Scientist: The target is a bacterial DUF2846 domain-containing protein: MATGGTLILERNSERDIKFRDMYVLVDDMPEENVLFGQSLEVPLAPGEHRLRITNRLFHDEATFTVHEGETVRFTGINVLKPGVLNLVAMASGGVVYKPVLERN

The starting antibody Fv, with its heavy (H:) and light (L:) chains each numbered sequentially, is: VH: QVQLLQGGAGLLKPSETLSLTCAVYGGSISFYLWSWIRQPPGKGLEWIGEIFYEGDINYNPSLESRISISVDTSKNQVFLRVRFVTAADTAVYFCSGPPVLGPDTHRLDIWGQGTMVTVSS VL: DIVMTQSPLSLPVTPGEPASISCRSSQSLLASNGNSYLVWYLQKPGQAPHLLIYLASNRASGVPGRFSGSGSGTDFTLKISRVEVEDVGVYYCMQTRRLPYTFGQGTKLEIK

Colleague: All structures and binding effects here are computed estimates, untested by experiment.

Scientist: Is complex formation favoured or disfavoured by H:Gly102→Met with H:Asp104→Trp?

Colleague: Strongly disfavoured, the predictions say. In CDR-H3, the H:Gly102 backbone hydrogen-bonds to target Arg20 and Tyr97, while H:Asp104 sits near the like-charged Asp21. The added bulk may crowd this loop, but there is no reliable pose to check.

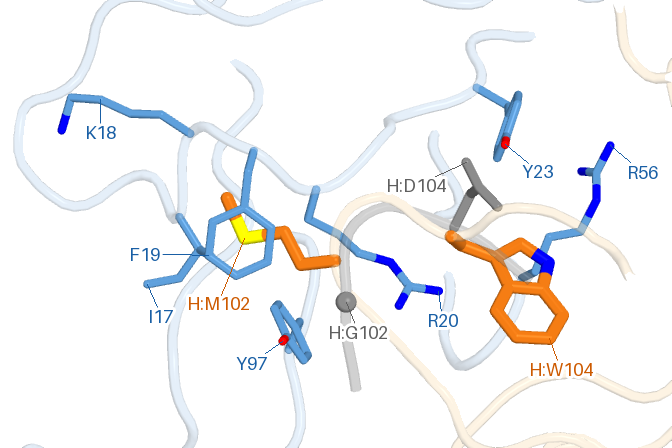
H:Gly102→Met and H:Asp104→Trp overlaid on the parent's pose near Arg20 and Tyr97, with old side chains gray, new ones orange and target residues blue. Dashes in these pictures mark polar contacts in a single prediction; a bond that most other predictions lack is treated as absent in the text.

Scientist: After H:Phe31→Gln and H:Val100→Trp, does binding go down?

Colleague: Yes, predicted binding drops. CDR-H1's H:31 only grazes the target either way. Tryptophan keeps valine's contacts with target Arg20 and Leu57 and adds Gly94, Val96 and Tyr97. However, H:Gly102 and H:Pro103 lose backbone hydrogen bonds, suggesting the ring displaces its own loop.

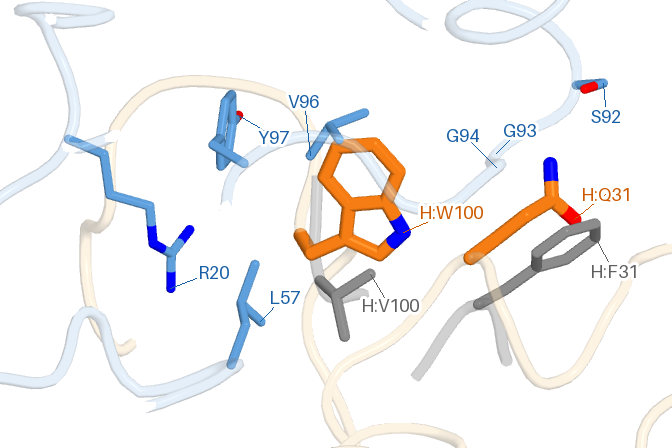
H:Phe31→Gln and H:Val100→Trp, with target Arg20, Leu57 and Tyr97.

Scientist: Do H:Phe31→Asn, H:His106→Asn and L:Ser32→Lys help or hurt?

Colleague: They help in the model, so this variant becomes the parent. H:31 stays peripheral, and H:Asn106 keeps histidine's hydrogen bond to target Tyr23 without the packing. In CDR-L1, lysine trades serine's hydrogen bond to Asn33 for light contacts around Glu32. Opposite charges may help, but no replacement is isolated.

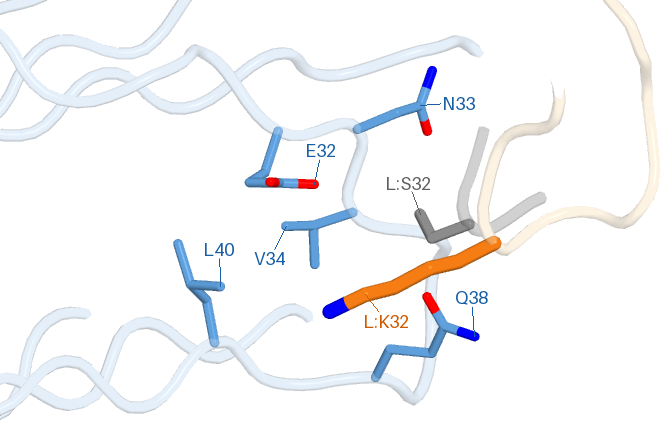
L:Ser32→Lys, with target Glu32, Asn33, Gln38 and Leu40.

Scientist: Say whether H:Phe52→Leu, H:Asp56→Gly and L:Leu99→Ala hurt or help.

Colleague: They hurt predicted binding badly, leaving no dependable pose. In the parent's CDR-H2, H:Phe52 and H:Asp56 lie against target Leu57 and Phe58, and the aspartate also bonds to His59 and Arg52. CDR-L3's L:Leu99 rests on Arg56. Shrinking all three probably removes too much support.

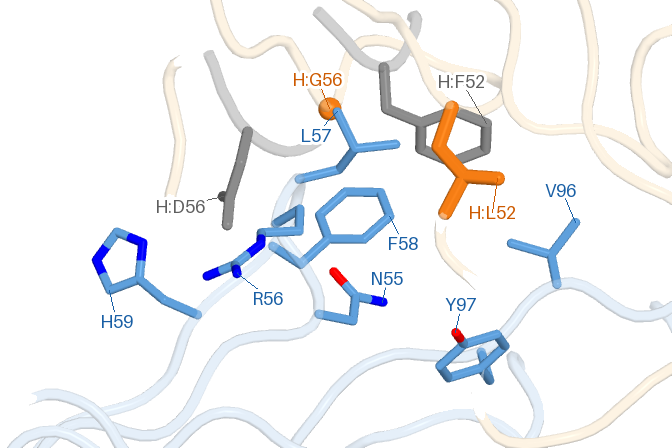
H:Asp56→Gly and H:Phe52→Leu, with target Leu57, Phe58 and His59.

Scientist: Do H:Leu101→Trp and H:Asp104→Tyr favour the complex?

Colleague: Predicted formation is about unchanged, so the parent stays. Leucine contacts target Tyr97, while tryptophan also reaches Ile17, Phe19 and Val95. Tyrosine removes the like charge beside Asp21 but hardly touches it. H:Thr105 gains a hydrogen bond to Arg20 as H:Gly102 loses one, so the changes may cancel.

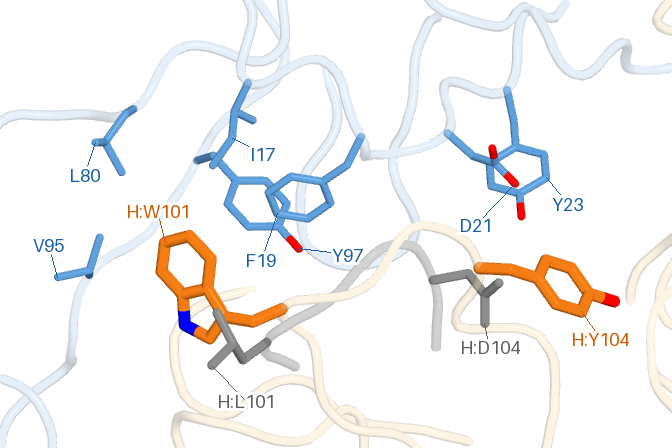
H:Leu101→Trp and H:Asp104→Tyr, with target Phe19, Asp21 and Tyr97.

Scientist: Does binding fall after H:Gly102→Pro and L:Tyr37→Phe?

Colleague: Yes, steeply in the prediction. Proline, which lacks an amide hydrogen and restricts the backbone, loses glycine's bonds to target Arg20 and Tyr97. H:Pro103 also loses its bond to Asp21. CDR-L1's L:37 only brushes the target before and after, so I suspect the proline more.

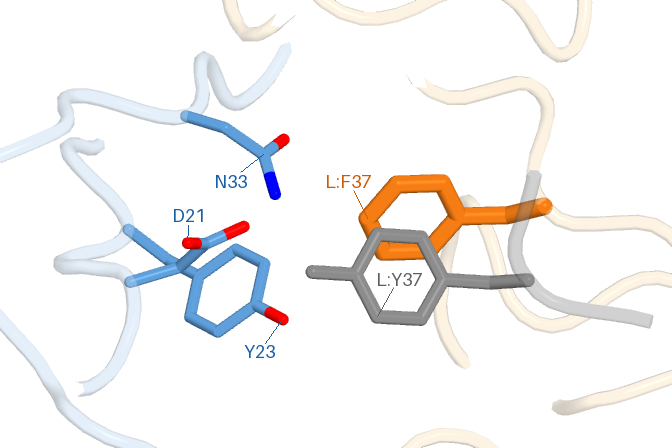
L:Tyr37→Phe, with target Asp21, Tyr23 and Asn33.

Scientist: Do H:Phe52→Leu, H:Gly55→Leu and L:Tyr101→Trp help or hurt?

Colleague: They hurt greatly in the model, with no trustworthy pose. The aromatic ring against target Leu57 and Phe58 goes, while bulk arrives at H:Gly55, which skims the same pair, and at CDR-L3's L:Tyr101, beside Arg56. Any of these could spoil the fit.

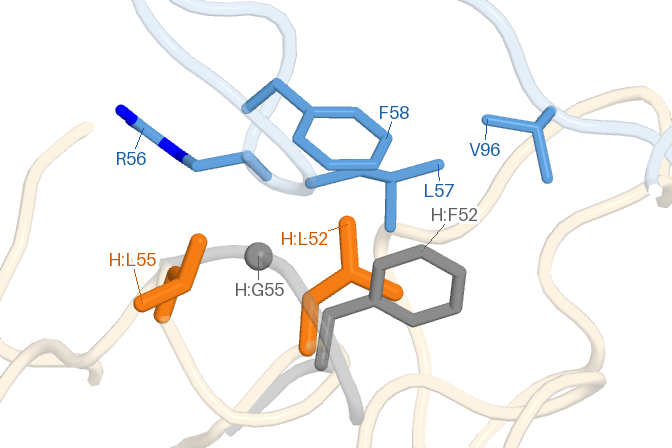
H:Phe52→Leu and H:Gly55→Leu overlaid on the parent's pose, with target Leu57 and Phe58.

Scientist: Tell me whether H:Gly102→Arg with L:Arg98→Tyr hurts or helps.

Colleague: Neither, by prediction, and the parent stays. H:Arg102 keeps the backbone bond to target Arg20 but loses Tyr97, while its neighbours gain packing on Phe19. L:Tyr98 still contacts Pro30 but lacks arginine's bond to Glu31. Evidently H:102 can accommodate a long side chain.

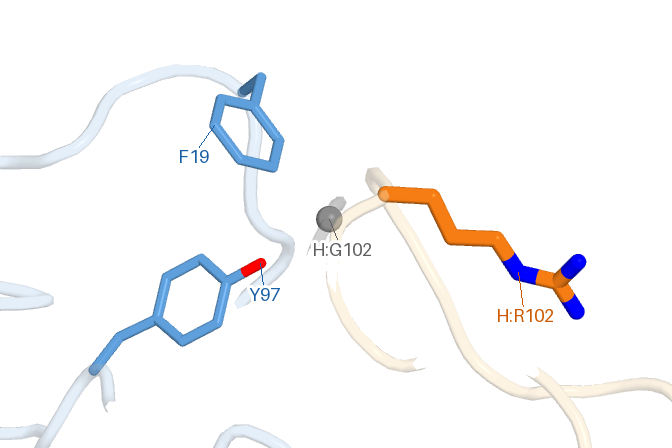
H:Gly102→Arg, with target Phe19 and Tyr97.

Scientist: Is the complex favoured or disfavoured by H:Val100→Met and L:Arg97→Phe?

Colleague: Heavily disfavoured in the prediction, which finds no convincing pose. Phenylalanine cannot make the salt bridge from CDR-L3's L:Arg97 to target Glu32, and methionine may fit Leu57 less well than compact valine. Their shares can't be separated.

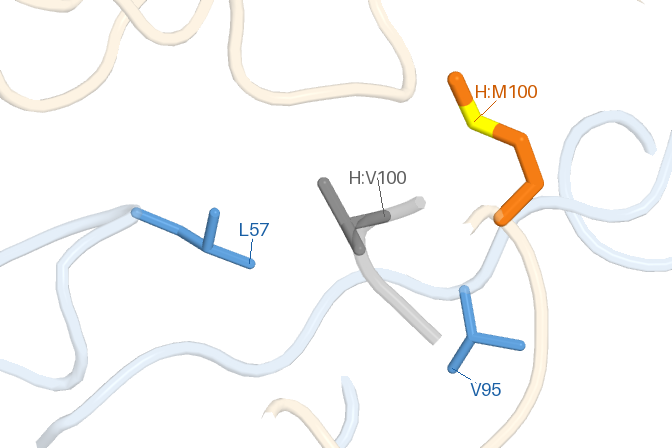
H:Val100→Met overlaid on the parent's pose, with target Leu57 and Val95.

Scientist: With H:Gly55→Leu and L:Tyr37→Gly, does binding decrease?

Colleague: Yes, predicted binding falls sharply and the pose is uncertain. The parent's residues only graze the target, at Leu57 and Phe58 and at Asp21 and Asn33 respectively, so contacts explain little. Leucine may strain the CDR-H2 turn, or losing tyrosine may leave a cavity.

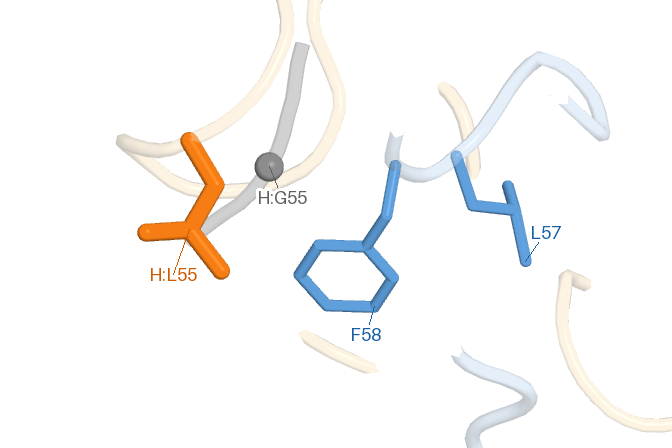
H:Gly55→Leu overlaid on the parent's pose, with target Leu57 and Phe58.

Scientist: Does H:Tyr53→Thr with H:Arg107→Gly help or hurt?

Colleague: The pair helps in the model, giving a new parent. Neither position, in CDR-H2 and CDR-H3, holds a steady target contact before or after. Elsewhere, H:Glu50 gains a salt bridge to target Arg56, H:Asp104 gains one to Arg20, and H:Leu33 packs against Arg56, while three CDR-H3 backbone bonds disappear. The loops presumably settle differently.

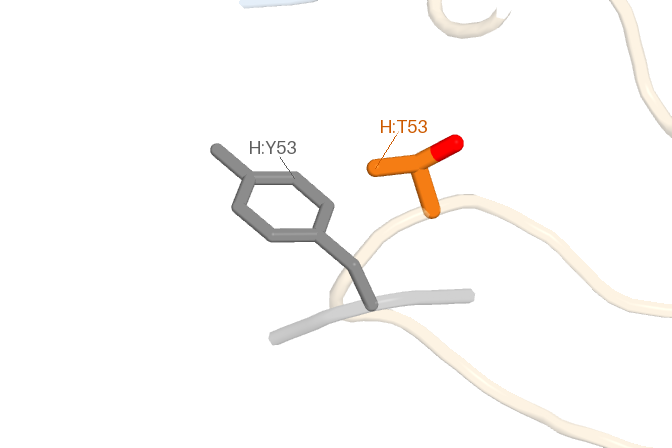
H:Tyr53→Thr, with no target residue close enough to draw.

Scientist: Say whether H:Phe52→Lys and H:Gly55→Ser hurt or help.

Colleague: They hurt severely, by prediction, and no credible pose emerges. H:Phe52 now covers target Leu57, Phe58 and Val95, a hydrophobic patch likely to suit a charged lysine poorly. Serine could also disturb the turn beside that patch.

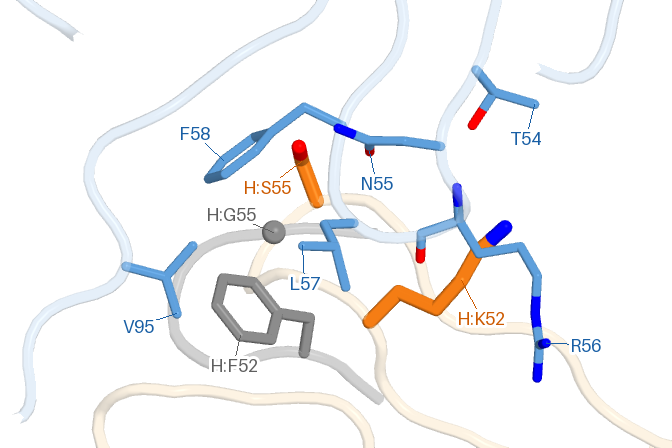
H:Phe52→Lys and H:Gly55→Ser overlaid on the parent's pose, with target Leu57, Phe58 and Val95.

Scientist: Do H:Leu33→Ile and L:Arg97→Phe favour or disfavour the complex?

Colleague: They strongly disfavour the modelled complex, leaving its pose unresolved. Isoleucine branches differently where CDR-H1's H:Leu33 meets target Arg56 and Leu57. Phenylalanine cannot replace arginine's bonds to Glu32 and Asn33. Both variants containing it fare poorly, which casts suspicion on it.

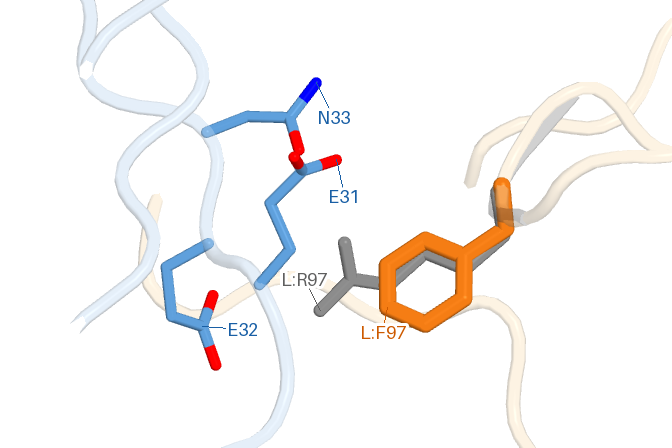
L:Arg97→Phe overlaid on the parent's pose, with target Glu32 and Asn33.

Scientist: After H:Asn106→Trp and L:Tyr101→Trp, is binding lower?

Colleague: Yes, far lower in the prediction, without a reliable pose. H:Asn106 hydrogen-bonds to target Tyr23, and L:Tyr101 both bonds to and lies against Arg56. Bulky indole rings probably cannot reproduce those polar contacts.

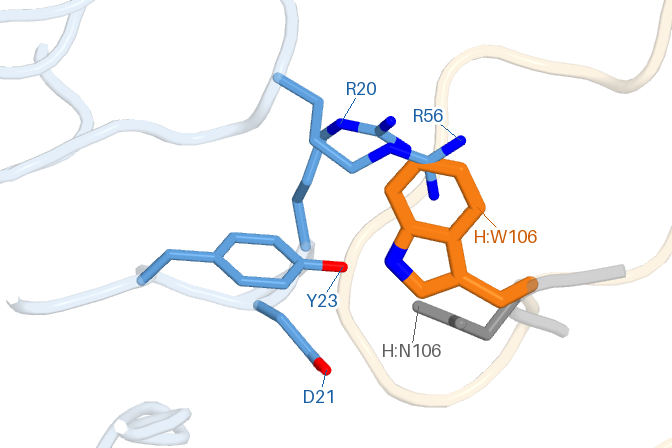
H:Asn106→Trp overlaid on the parent's pose, with target Arg20, Asp21 and Tyr23.

Scientist: Do H:Leu101→Tyr and H:Asp104→Lys help or hurt?

Colleague: They hurt predicted binding greatly. Lysine turns the salt bridge with target Arg20 into a meeting of positive charges, a plausible cause. Tyrosine swaps leucine's packing on Met90 for glancing contacts with Gly93 and Tyr97, and the bridge from H:Glu50 to Arg56 also goes.

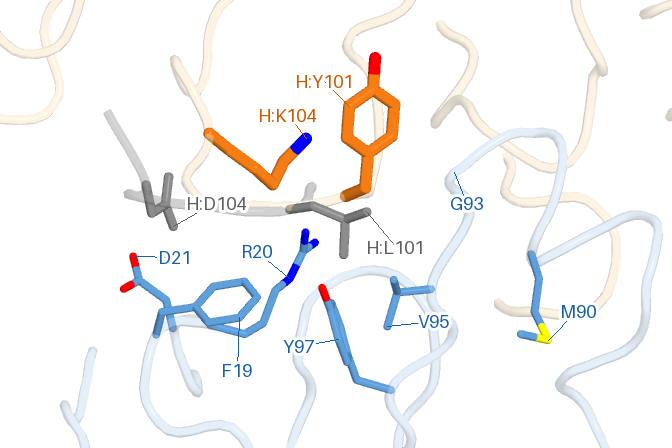
H:Leu101→Tyr and H:Asp104→Lys, with target Arg20, Asp21, Met90 and Tyr97.

Scientist: Tell me whether H:Pro98→Ser with H:Leu101→Phe hurts or helps.

Colleague: It helps in the model, and this variant becomes the parent. H:98 has no stable target contact either way. Phenylalanine leaves target Met90 and only brushes Phe19 and Val96, while H:Phe52 loses Val95. The contacts don't explain the gain, though removing proline might relax CDR-H3.

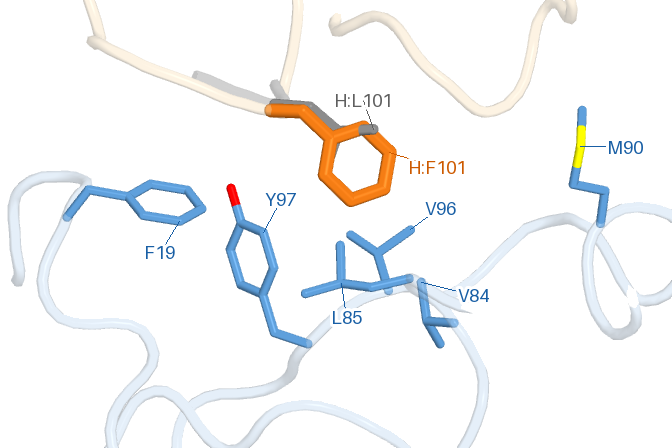
H:Leu101→Phe, with target Phe19, Met90 and Val96.

Scientist: Is complex formation favoured by H:Leu33→Glu and H:Glu54→Tyr?

Colleague: No, it is predicted to be strongly disfavoured. Glutamate loses leucine's packing on target Leu57 and scarcely touches Arg56, despite the opposite charge. H:54 merely shifts a light contact from Phe58 to Leu57. H:Phe52 and H:Asp56 lose contacts too, suggesting a looser hold on this target loop.

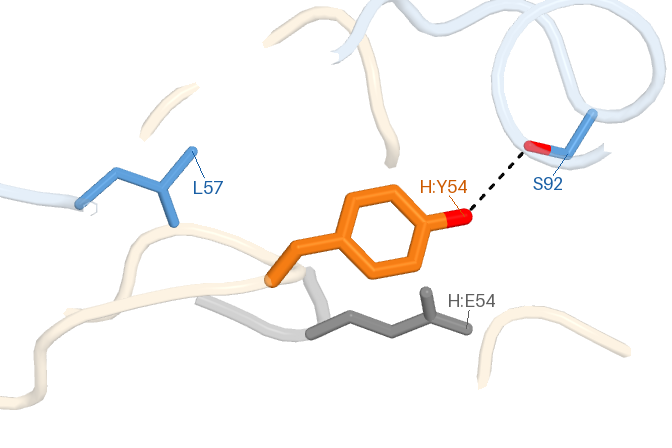
H:Glu54→Tyr, with the parent overlaid on the new pose near target Leu57 and Ser92.

Scientist: Does binding go down with H:Phe52→Leu and H:Val100→Glu?

Colleague: Yes, predicted binding drops a long way and the pose shifts. Glutamate still contacts target Leu57 and gains a salt bridge to Arg20, but loses valine's backbone bond to Tyr97. H:Leu52 moves from Leu57 and Phe58 to Arg56, and H:Leu33 and H:Asp56 release Leu57. New polar contacts apparently cannot repay that loss.

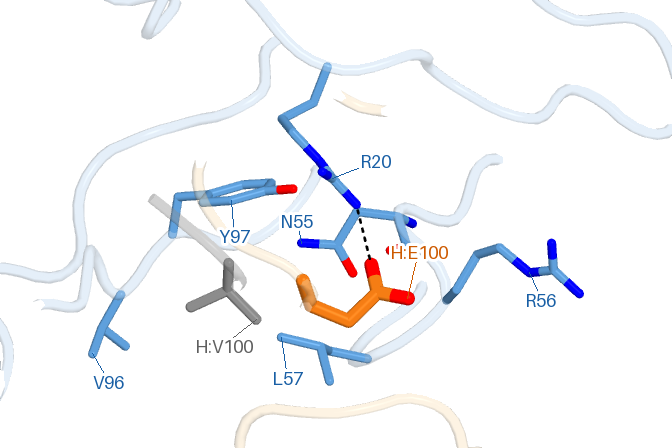
H:Val100→Glu, with target Arg20, Arg56, Leu57 and Tyr97.

Scientist: Which design is best overall?

Colleague: The one carrying H:Phe31→Asn, H:Tyr53→Thr, H:Pro98→Ser, H:Leu101→Phe, H:His106→Asn, H:Arg107→Gly and L:Ser32→Lys. It is predicted to bind far better than the start, with a confidently modelled interface: VH: QVQLLQGGAGLLKPSETLSLTCAVYGGSISNYLWSWIRQPPGKGLEWIGEIFTEGDINYNPSLESRISISVDTSKNQVFLRVRFVTAADTAVYFCSGSPVFGPDTNGLDIWGQGTMVTVSS VL: DIVMTQSPLSLPVTPGEPASISCRSSQSLLAKNGNSYLVWYLQKPGQAPHLLIYLASNRASGVPGRFSGSGSGTDFTLKISRVEVEDVGVYYCMQTRRLPYTFGQGTKLEIK

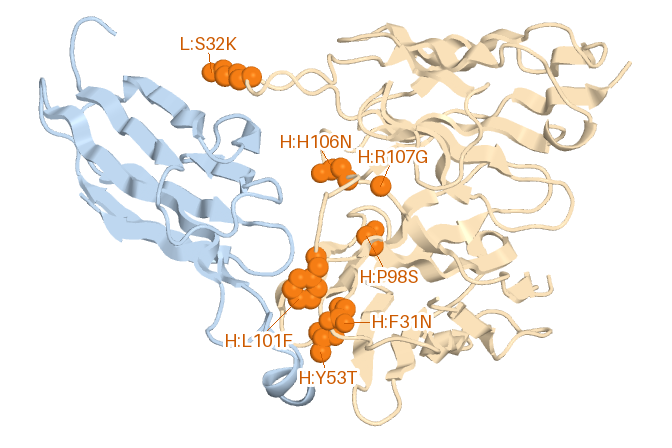
The final complex, with the target pale blue, the binder pale orange and side chains that differ from the start as orange spheres.

Scientist: What does this target want from a binder?

Colleague: The predictions favour hydrophobic packing around target Leu57, from leucine at H:33, an aromatic ring at H:52 and compact valine at H:100, with H:Asp56 bonding to the Leu57 backbone and His59. Around that core they favour matched charges: H:Glu50 with Arg56, H:Asp104 with Arg20 and L:Arg97 with Glu32, which L:Lys32 also touches. Hydrogen bonds complete the interface, from H:Asn106 to Tyr23, L:Tyr37 to Asp21 and Asn33, and L:Tyr101 to Arg56.

They argue against losing the H:52 ring, adding bulk or charge at H:100, filling in H:Gly55, or placing proline at H:102, lysine at H:104, phenylalanine at L:97 or tryptophan at L:101. Since replacements always come in groups, these are inferences. H:101 accepts varied hydrophobic side chains, and loop positions with little target contact are worth exploring, as every improved variant changes at least one.